# Editing a minibinder against ACR from Haloferacales

Target, ACR: MHLEHISRTDGSVKTLATDVEIATTLCARVRGLMFRRDFSIGSALVFRFNRVSYRRIHMLFVYTDLDVLWLKDNTVSECAQLSAWYGIGTANADTVIELPAGVADAVTVGDTVQINIDI

Starting binder: DEEEYERLKRRVVRAARRAVEKARRRGKSPEEIGLIVAMIGRVPDLGVAENEESLDELVDELV

In silico complex, binder last:
Amino acid sequence: MHLEHISRTDGSVKTLATDVEIATTLCARVRGLMFRRDFSIGSALVFRFNRVSYRRIHMLFVYTDLDVLWLKDNTVSECAQLSAWYGIGTANADTVIELPAGVADAVTVGDTVQINIDI
Amino acid sequence: DEEEYERLKRRVVRAARRAVEKARRRGKSPEEIGLIVAMIGRVPDLGVAENEESLDELVDELV
Repeated sequence: MHLEHISRTDGSVKTLATDVEIATTLCARVRGLMFRRDFSIGSALVFRFNRVSYRRIHMLFVYTDLDVLWLKDNTVSECAQLSAWYGIGTANADTVIELPAGVADAVTVGDTVQINIDI
Repeated sequence: DEEEYERLKRRVVRAARRAVEKARRRGKSPEEIGLIVAMIGRVPDLGVAENEESLDELVDELV
């Protein structure tokens, strides 16, 4: 299972993560990356929801800067780099993805980001 | 809507109070209790519609 970025402008494909964790329970979503020490390049945390809605992401007790992607139907609706402890970001999304800071530097609004199953 | 969001917030406040009471009985520090409350406070930010049963499960897992 890996996370891919497909550029809207030139169709280029880049792998953003190979260690993808999906937060499905309320507790997993609420905890997020709070108090985590082991979140490094190659990792992604994916929050999946059953509908598009307002999703506010706080960085309280998150120890490292993150790149955050808000998605609607695998299309990036918003992206931001949020600072450790202080960052906050909000957008409408059915999926939110957290990555180590810098990993999504090339990602822009309108691009495709999707999870692929490895064979 | 705004009224539904306010109902969710009230449910979340009740769940936080139950979590504080349970944490105090278990001897958690003020710092630990503050963290539990902060985590429960993320429920309205995530834009999920939660009921009392799912909030009770969250309290049980966090405390």

All structures and binding effects described here are computed predictions, not measurements.

## R42H and L46F

Do R42H and L46F weaken predicted binding? Yes, so the starting binder remains the parent sequence, the one that receives the next edits. In its second helix, Arg42 lies against the target's Val30 and His58, while Leu46 touches target Arg29 and Val30 and makes a backbone hydrogen bond to Arg55. The variant cannot be placed reliably, so the cause is uncertain: histidine gives up reach and most of the positive charge, and phenylalanine may crowd the site.

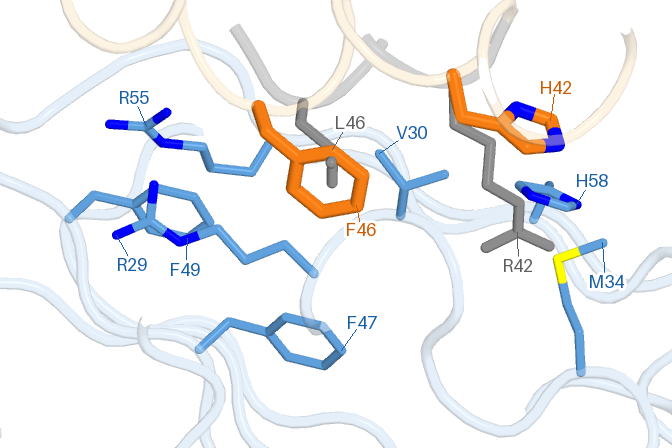
R42H and L46F near target Arg29, Val30 and His58, with old side chains gray, new ones orange and target residues blue. Dashes in these pictures mark polar contacts in a single prediction; only those that persist from model to model count as bonds in the text.

## R42K and V48M

Is the R42K/V48M variant worth synthesizing for tighter binding? Probably not; predicted binding is about unchanged, and the parent sequence stays. Binder Lys42 keeps arginine's charge and partners, adding a hydrogen bond to the backbone of target Val30. In the binder's loop, Val48 touches only target Phe49, whereas the longer Met48 also reaches Leu26 and Arg29. Target Val30 exchanges its contact with binder Leu46 for one with Leu58.

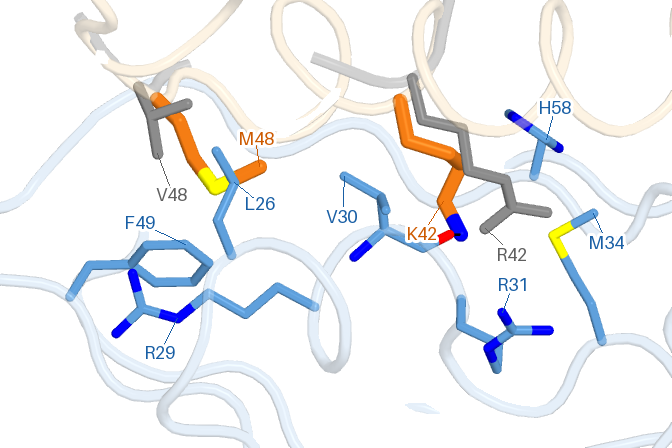
R42K and V48M with target Leu26, Arg29, Val30, Phe49 and His58.

## A38I and D45F

Do A38I and D45F make the modelled binder stickier? No, about equally sticky, and neither is kept. Binder Ile38 rests on target Phe61, which alanine only grazes. Binder Phe45 loses aspartate's salt bridge to target Arg56 but preserves their backbone hydrogen bond and adds contact with His58. New packing may offset the lost charge pair.

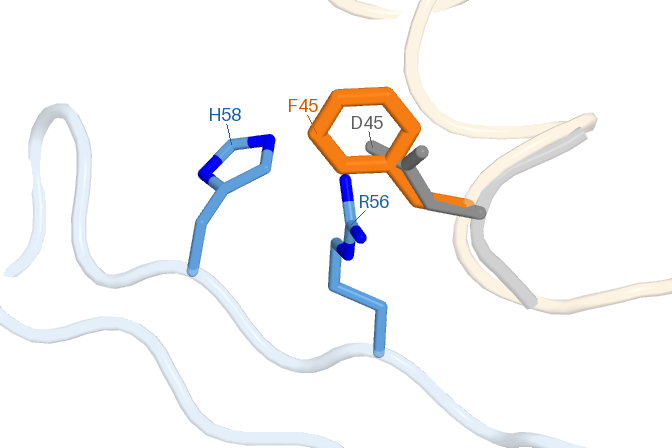
D45F beside target Arg56 and His58.

## R42M and D45Q

Are R42M and D45Q expected to make a weaker binder? Yes, weaker, so the parent sequence stands. No dependable bound structure emerges. Both edits remove a charge, one from binder Arg42 beside target Val30 and His58, the other from Asp45 opposite target Arg56. The tolerance of Phe45 casts more suspicion on position 42.

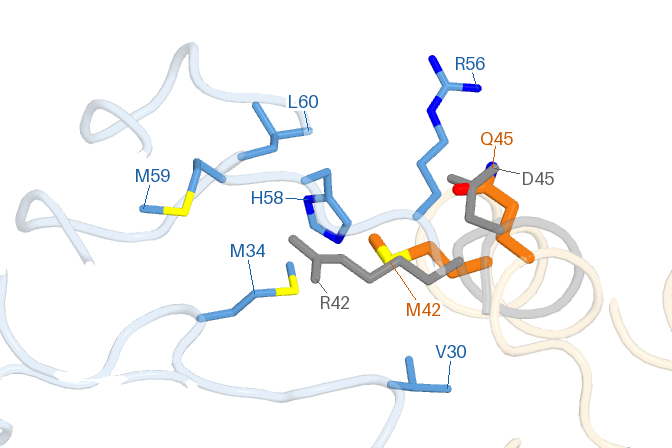
R42M and D45Q with target Val30, Arg56 and His58.

## D45E and L58G

Does the D45E/L58G variant merit synthesis for tighter binding? No, it is predicted to bind worse and is dropped. Its placement is uncertain. Glutamate preserves the charge facing target Arg56, but glycine removes the binder side chain covering target Leu26 and Cys27 and may loosen the binder's third helix.

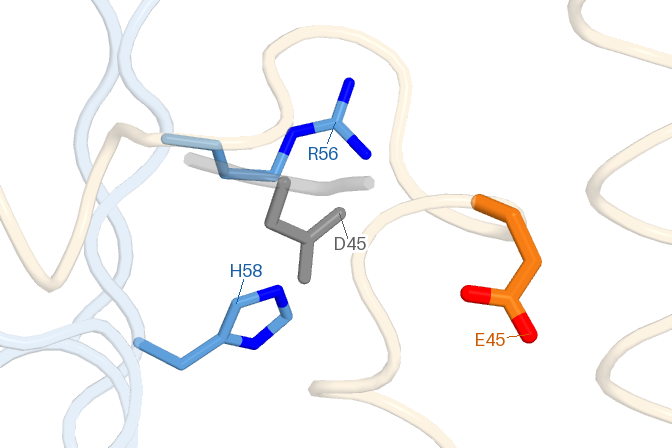
D45E, overlaid on the parent sequence's pose, near target Arg56 and His58.

## I40T and E61G

Should I40T and E61G make the binder stickier? No, the prediction is less sticky, and both are discarded. Binder Ile40 has no consistent target contact, while Glu61 touches target Cys27. The variant has no trustworthy pose, but both replacements favor helices less and could unsettle the fold.

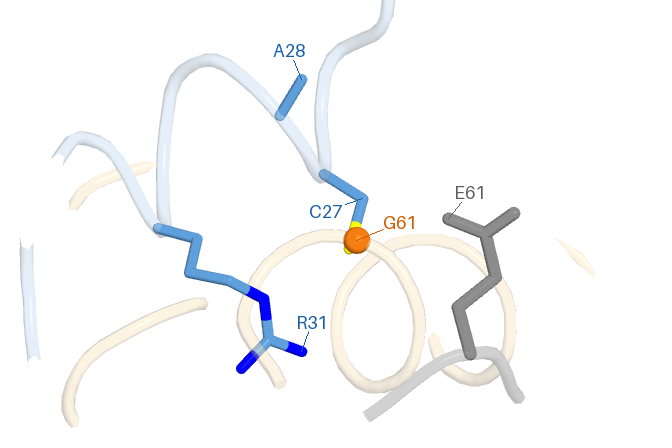
E61G, overlaid on the parent sequence's pose, near target Cys27, Ala28 and Arg31.

## G34A and V48M

Do G34A and V48M weaken computed binding? No, they strengthen it, and this variant becomes the parent sequence. Binder Met48 again extends beyond target Phe49 to Leu26 and Arg29. Binder Met39 gains target Arg31, and binder Leu46 loses target Val30. Position 34 makes no lasting target contact before or after, but alanine may steady the binder's second helix. Since V48M brought no predicted gain alongside R42K, G34A may matter, though neither edit is tested alone.

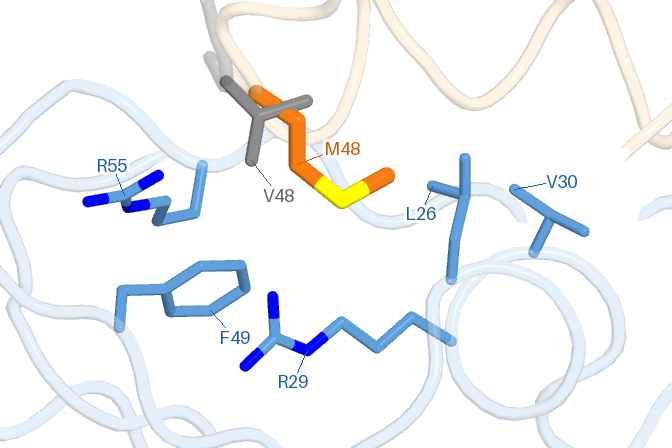
V48M among target Leu26, Arg29 and Phe49.

## R42L and E50Y

Is the R42L/E50Y variant worth making for higher affinity? No, predicted binding is far worse, and the parent sequence is retained. The complex is too uncertain to reveal new contacts. Leucine shortens and neutralizes the binder side chain facing target Val30 and His58, while tyrosine may be too bulky where binder Glu50 meets target Leu26.

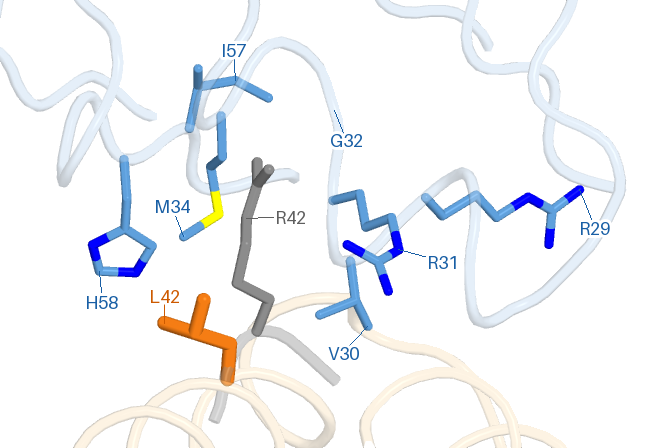
R42L near target Val30, Met34 and His58.

## L46Y and E50W

Do L46Y and E50W make the binder stickier in the model? No, much less sticky, so neither carries forward. In the parent sequence, Leu46 nestles against target Arg29 and Phe49, and Glu50 against target Leu26. Large aromatic rings may not fit there, although no reliable pose is available to check.

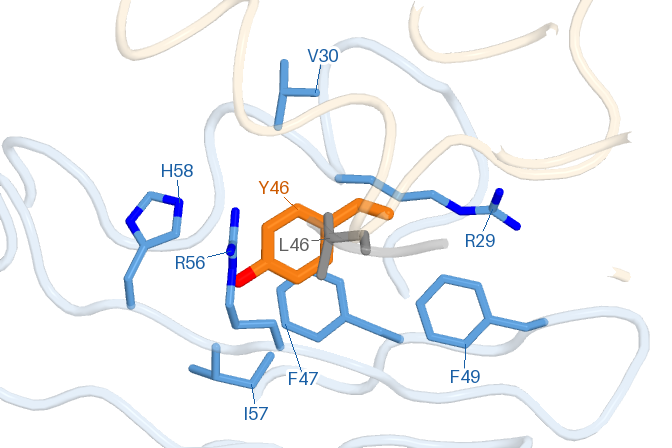
L46Y near target Arg29, Val30 and Phe49.

## R42Q and D45W

Do R42Q and D45W lower predicted affinity? Yes, sharply, and the parent sequence stays. The variant finds no convincing position. Glutamine removes the positive charge beside target Val30 and His58, and tryptophan cannot form the salt bridge to target Arg56. An aromatic ring was tolerated at binder position 45 earlier, which points tentatively to R42Q or to tryptophan's extra bulk.

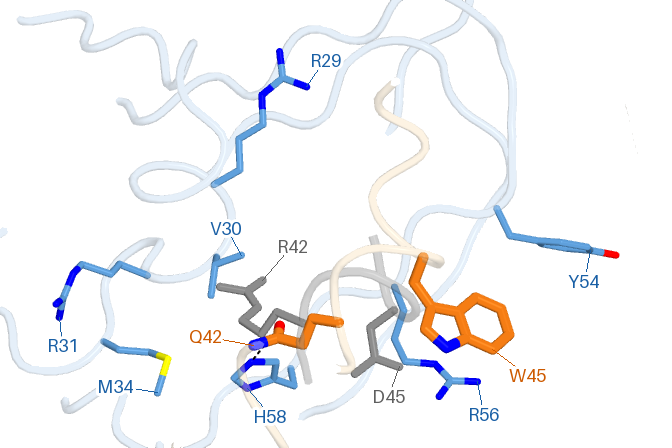
R42Q and D45W with target Val30, Arg56 and His58.

## L35T and L58I

Would the L35T/L58I variant be worth synthesizing for a tighter hold? No, it is expected to bind worse and is set aside. Binder Leu35 contacts target Phe35 and Phe61, and binder Leu58 covers target Leu26, Cys27 and Val30. Both replacements branch close to the backbone, which could strain their helices or alter packing; their own contacts remain unresolved.

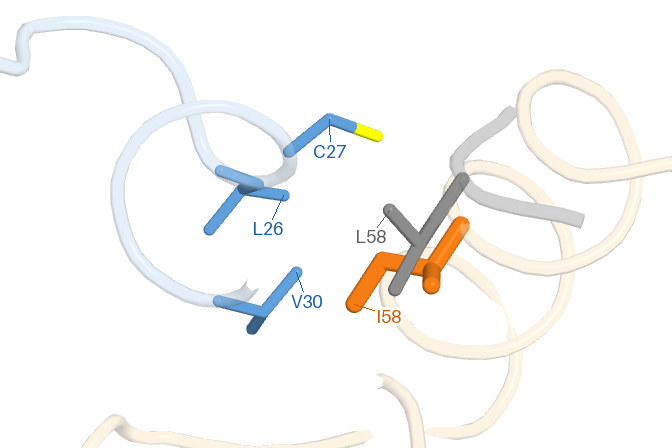
L58I beside target Leu26, Cys27 and Val30.

## R42F and E61F

Are R42F and E61F predicted to make the binder stickier? No, far less sticky, leaving the parent sequence in place. Rigid rings replace flexible, charged binder side chains that meet target Val30 and His58 (position 42) and Cys27 (position 61). Without a credible pose, either shape or charge could be responsible.

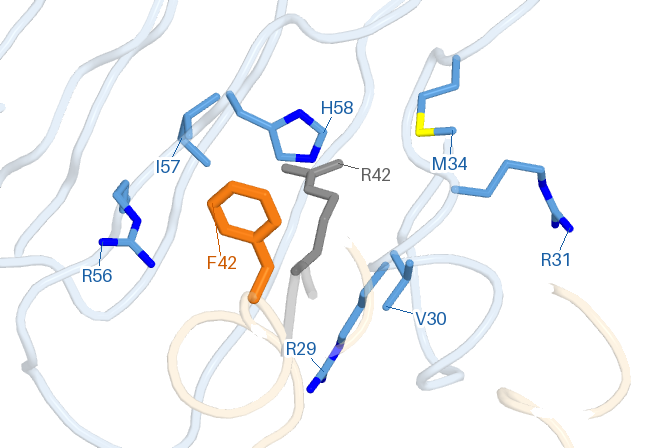
R42F near target Val30, Met34 and His58.

## G47Q and S54M

Do G47Q and S54M weaken modelled binding? Yes, and neither is adopted. The backbone of binder Gly47 hydrogen-bonds to target Arg51 and Arg55, whereas binder Ser54 only brushes target Leu26. The variant's arrangement is unclear, but glutamine may resist a loop shape that glycine adopts easily.

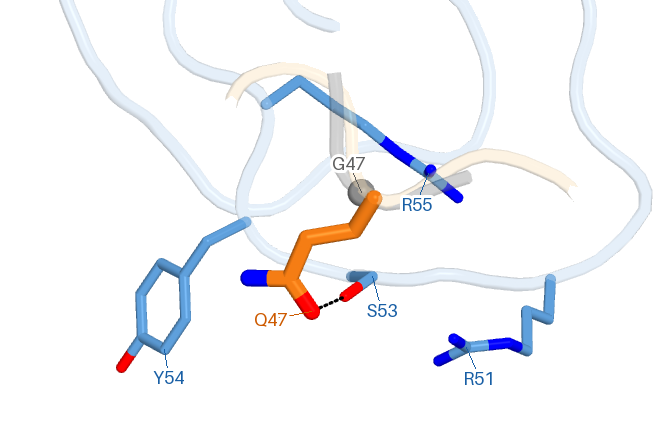
G47Q near target Arg51, Tyr54 and Arg55.

## R42Q and S54E

Is the R42Q/S54E variant worth synthesizing for stronger binding? No, computed binding is much worse, so the parent sequence continues. Its contacts cannot be assigned. Glutamate may put an unwelcome charge near hydrophobic target Leu26, which serine scarcely reaches. Still, a second large setback involving R42Q suggests that glutamine substitutes poorly for arginine against target Val30 and His58.

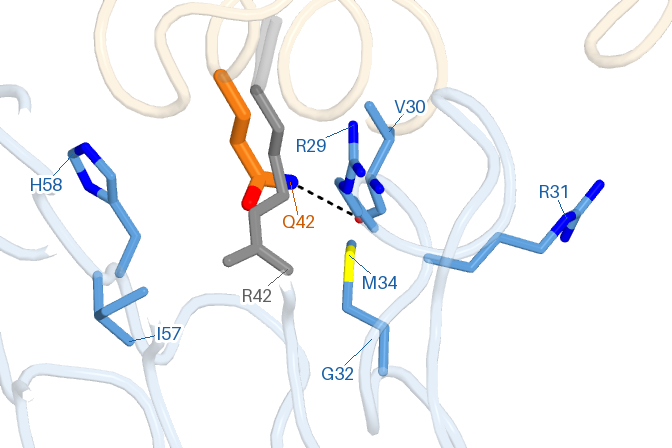
R42Q near target Val30, Met34 and His58.

## M39F and L46W

Do M39F and L46W make the predicted complex stickier? No, far less sticky, and both are dropped. Binder Met39 fits against target Val30, Arg31 and Met34, and binder Leu46 against target Arg29 and Phe49. The variant lacks a well-defined pose. Phenylalanine, tyrosine and tryptophan at position 46 have now all accompanied losses, suggesting limited room, though each came with another edit.

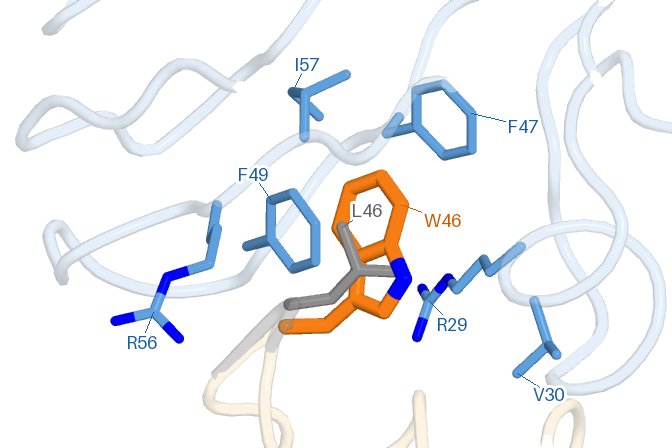
L46W near target Arg29, Val30 and Phe49.

## A38T and P44L

Are A38T and P44L expected to weaken binding? No, the prediction is stronger, making this variant the parent sequence. Binder Leu44 makes a backbone hydrogen bond to target Tyr54, where proline had no stable contact; replacing proline frees a backbone NH and relaxes local geometry, which may explain it. In the binder's first helix, Glu4 gains a salt bridge to target Arg51, and Tyr5 meets target Tyr54. Binder Thr38 trades alanine's contact with target Phe61 for a glancing one with Leu60, and binder Met39 loses target Arg31. The contacts hint at P44L, but the edits are not separated.

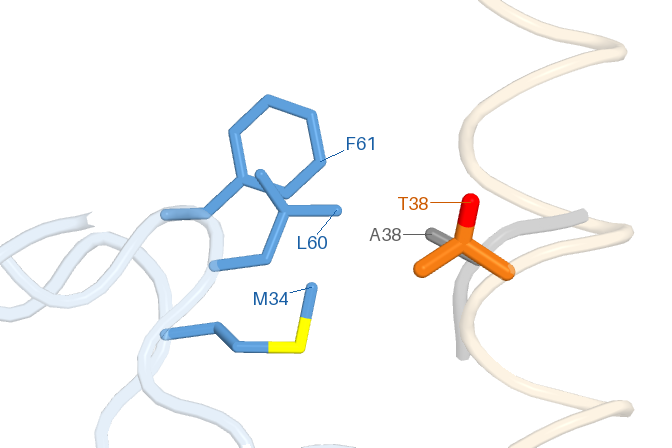
A38T beside target Met34, Leu60 and Phe61.

## L35A and R42K

Is the L35A/R42K variant worth making for tighter binding? Yes, likely so: predicted binding is far better, and both edits are kept. Binder Ala35 retains leucine's contacts with target Phe35 and Phe61, while binder Thr38 now settles against target Met34, Leu60 and Phe61. The smaller alanine may let the helix sit closer. Binder Lys42 touches target Val30 and His58, giving up the Met34 contact and the hydrogen bond to Val30's backbone that arginine makes in the parent sequence. R42K earlier appeared in a neutral variant, so the gain may come from L35A or from the combination in this new background.

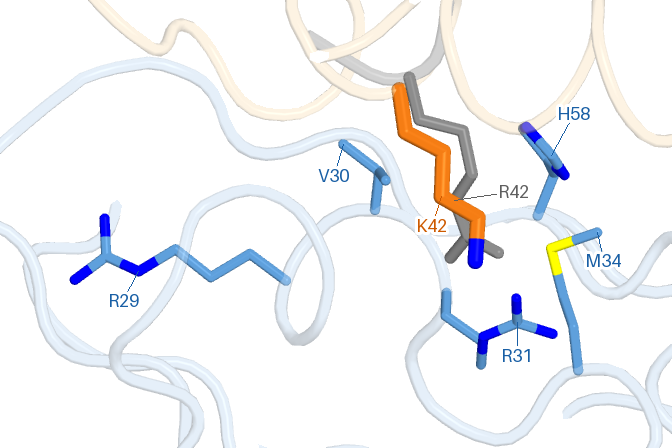
R42K near target Val30, Met34 and His58.

## The resulting binder and the target's preferences

The best design carries G34A, L35A, A38T, R42K, P44L and V48M. Its interface is confidently modelled, and it is predicted to bind far better than the starting binder.

Final binder: DEEEYERLKRRVVRAARRAVEKARRRGKSPEEIAAIVTMIGKVLDLGMAENEESLDELVDELV

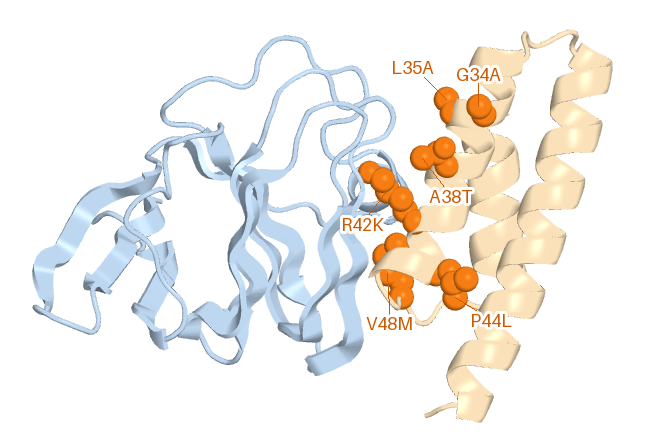
The final complex, with the target pale blue, the binder pale orange and side chains that differ from the start as orange spheres.

The predictions favor a second helix with compact side chains, Ala35 and Thr38, against the target's hydrophobic Met34, Phe35, Leu60 and Phe61, and a flexible Met39 alongside. At binder position 42 they favor a long, positive side chain, lysine or arginine, beside target Val30 and His58.

Binder residues 44 to 47 hold target Tyr54, Arg55 and Arg56 through backbone hydrogen bonds, with leucine at 44 and glycine at 47 in the favored arrangement. Binder Asp45's salt bridge appears replaceable by packing. Aliphatic binder residues Leu46, Met48 and Leu58 cover target Leu26, Arg29, Val30 and Phe49, while binder Glu4 and Tyr5 extend the interface to target Arg51 and Tyr54.

Because the edits came in pairs, the cautions are inferences: the predictions disfavor uncharged residues at binder position 42, aromatic rings at 46 and 50, and glycine in place of the third helix's contact residues.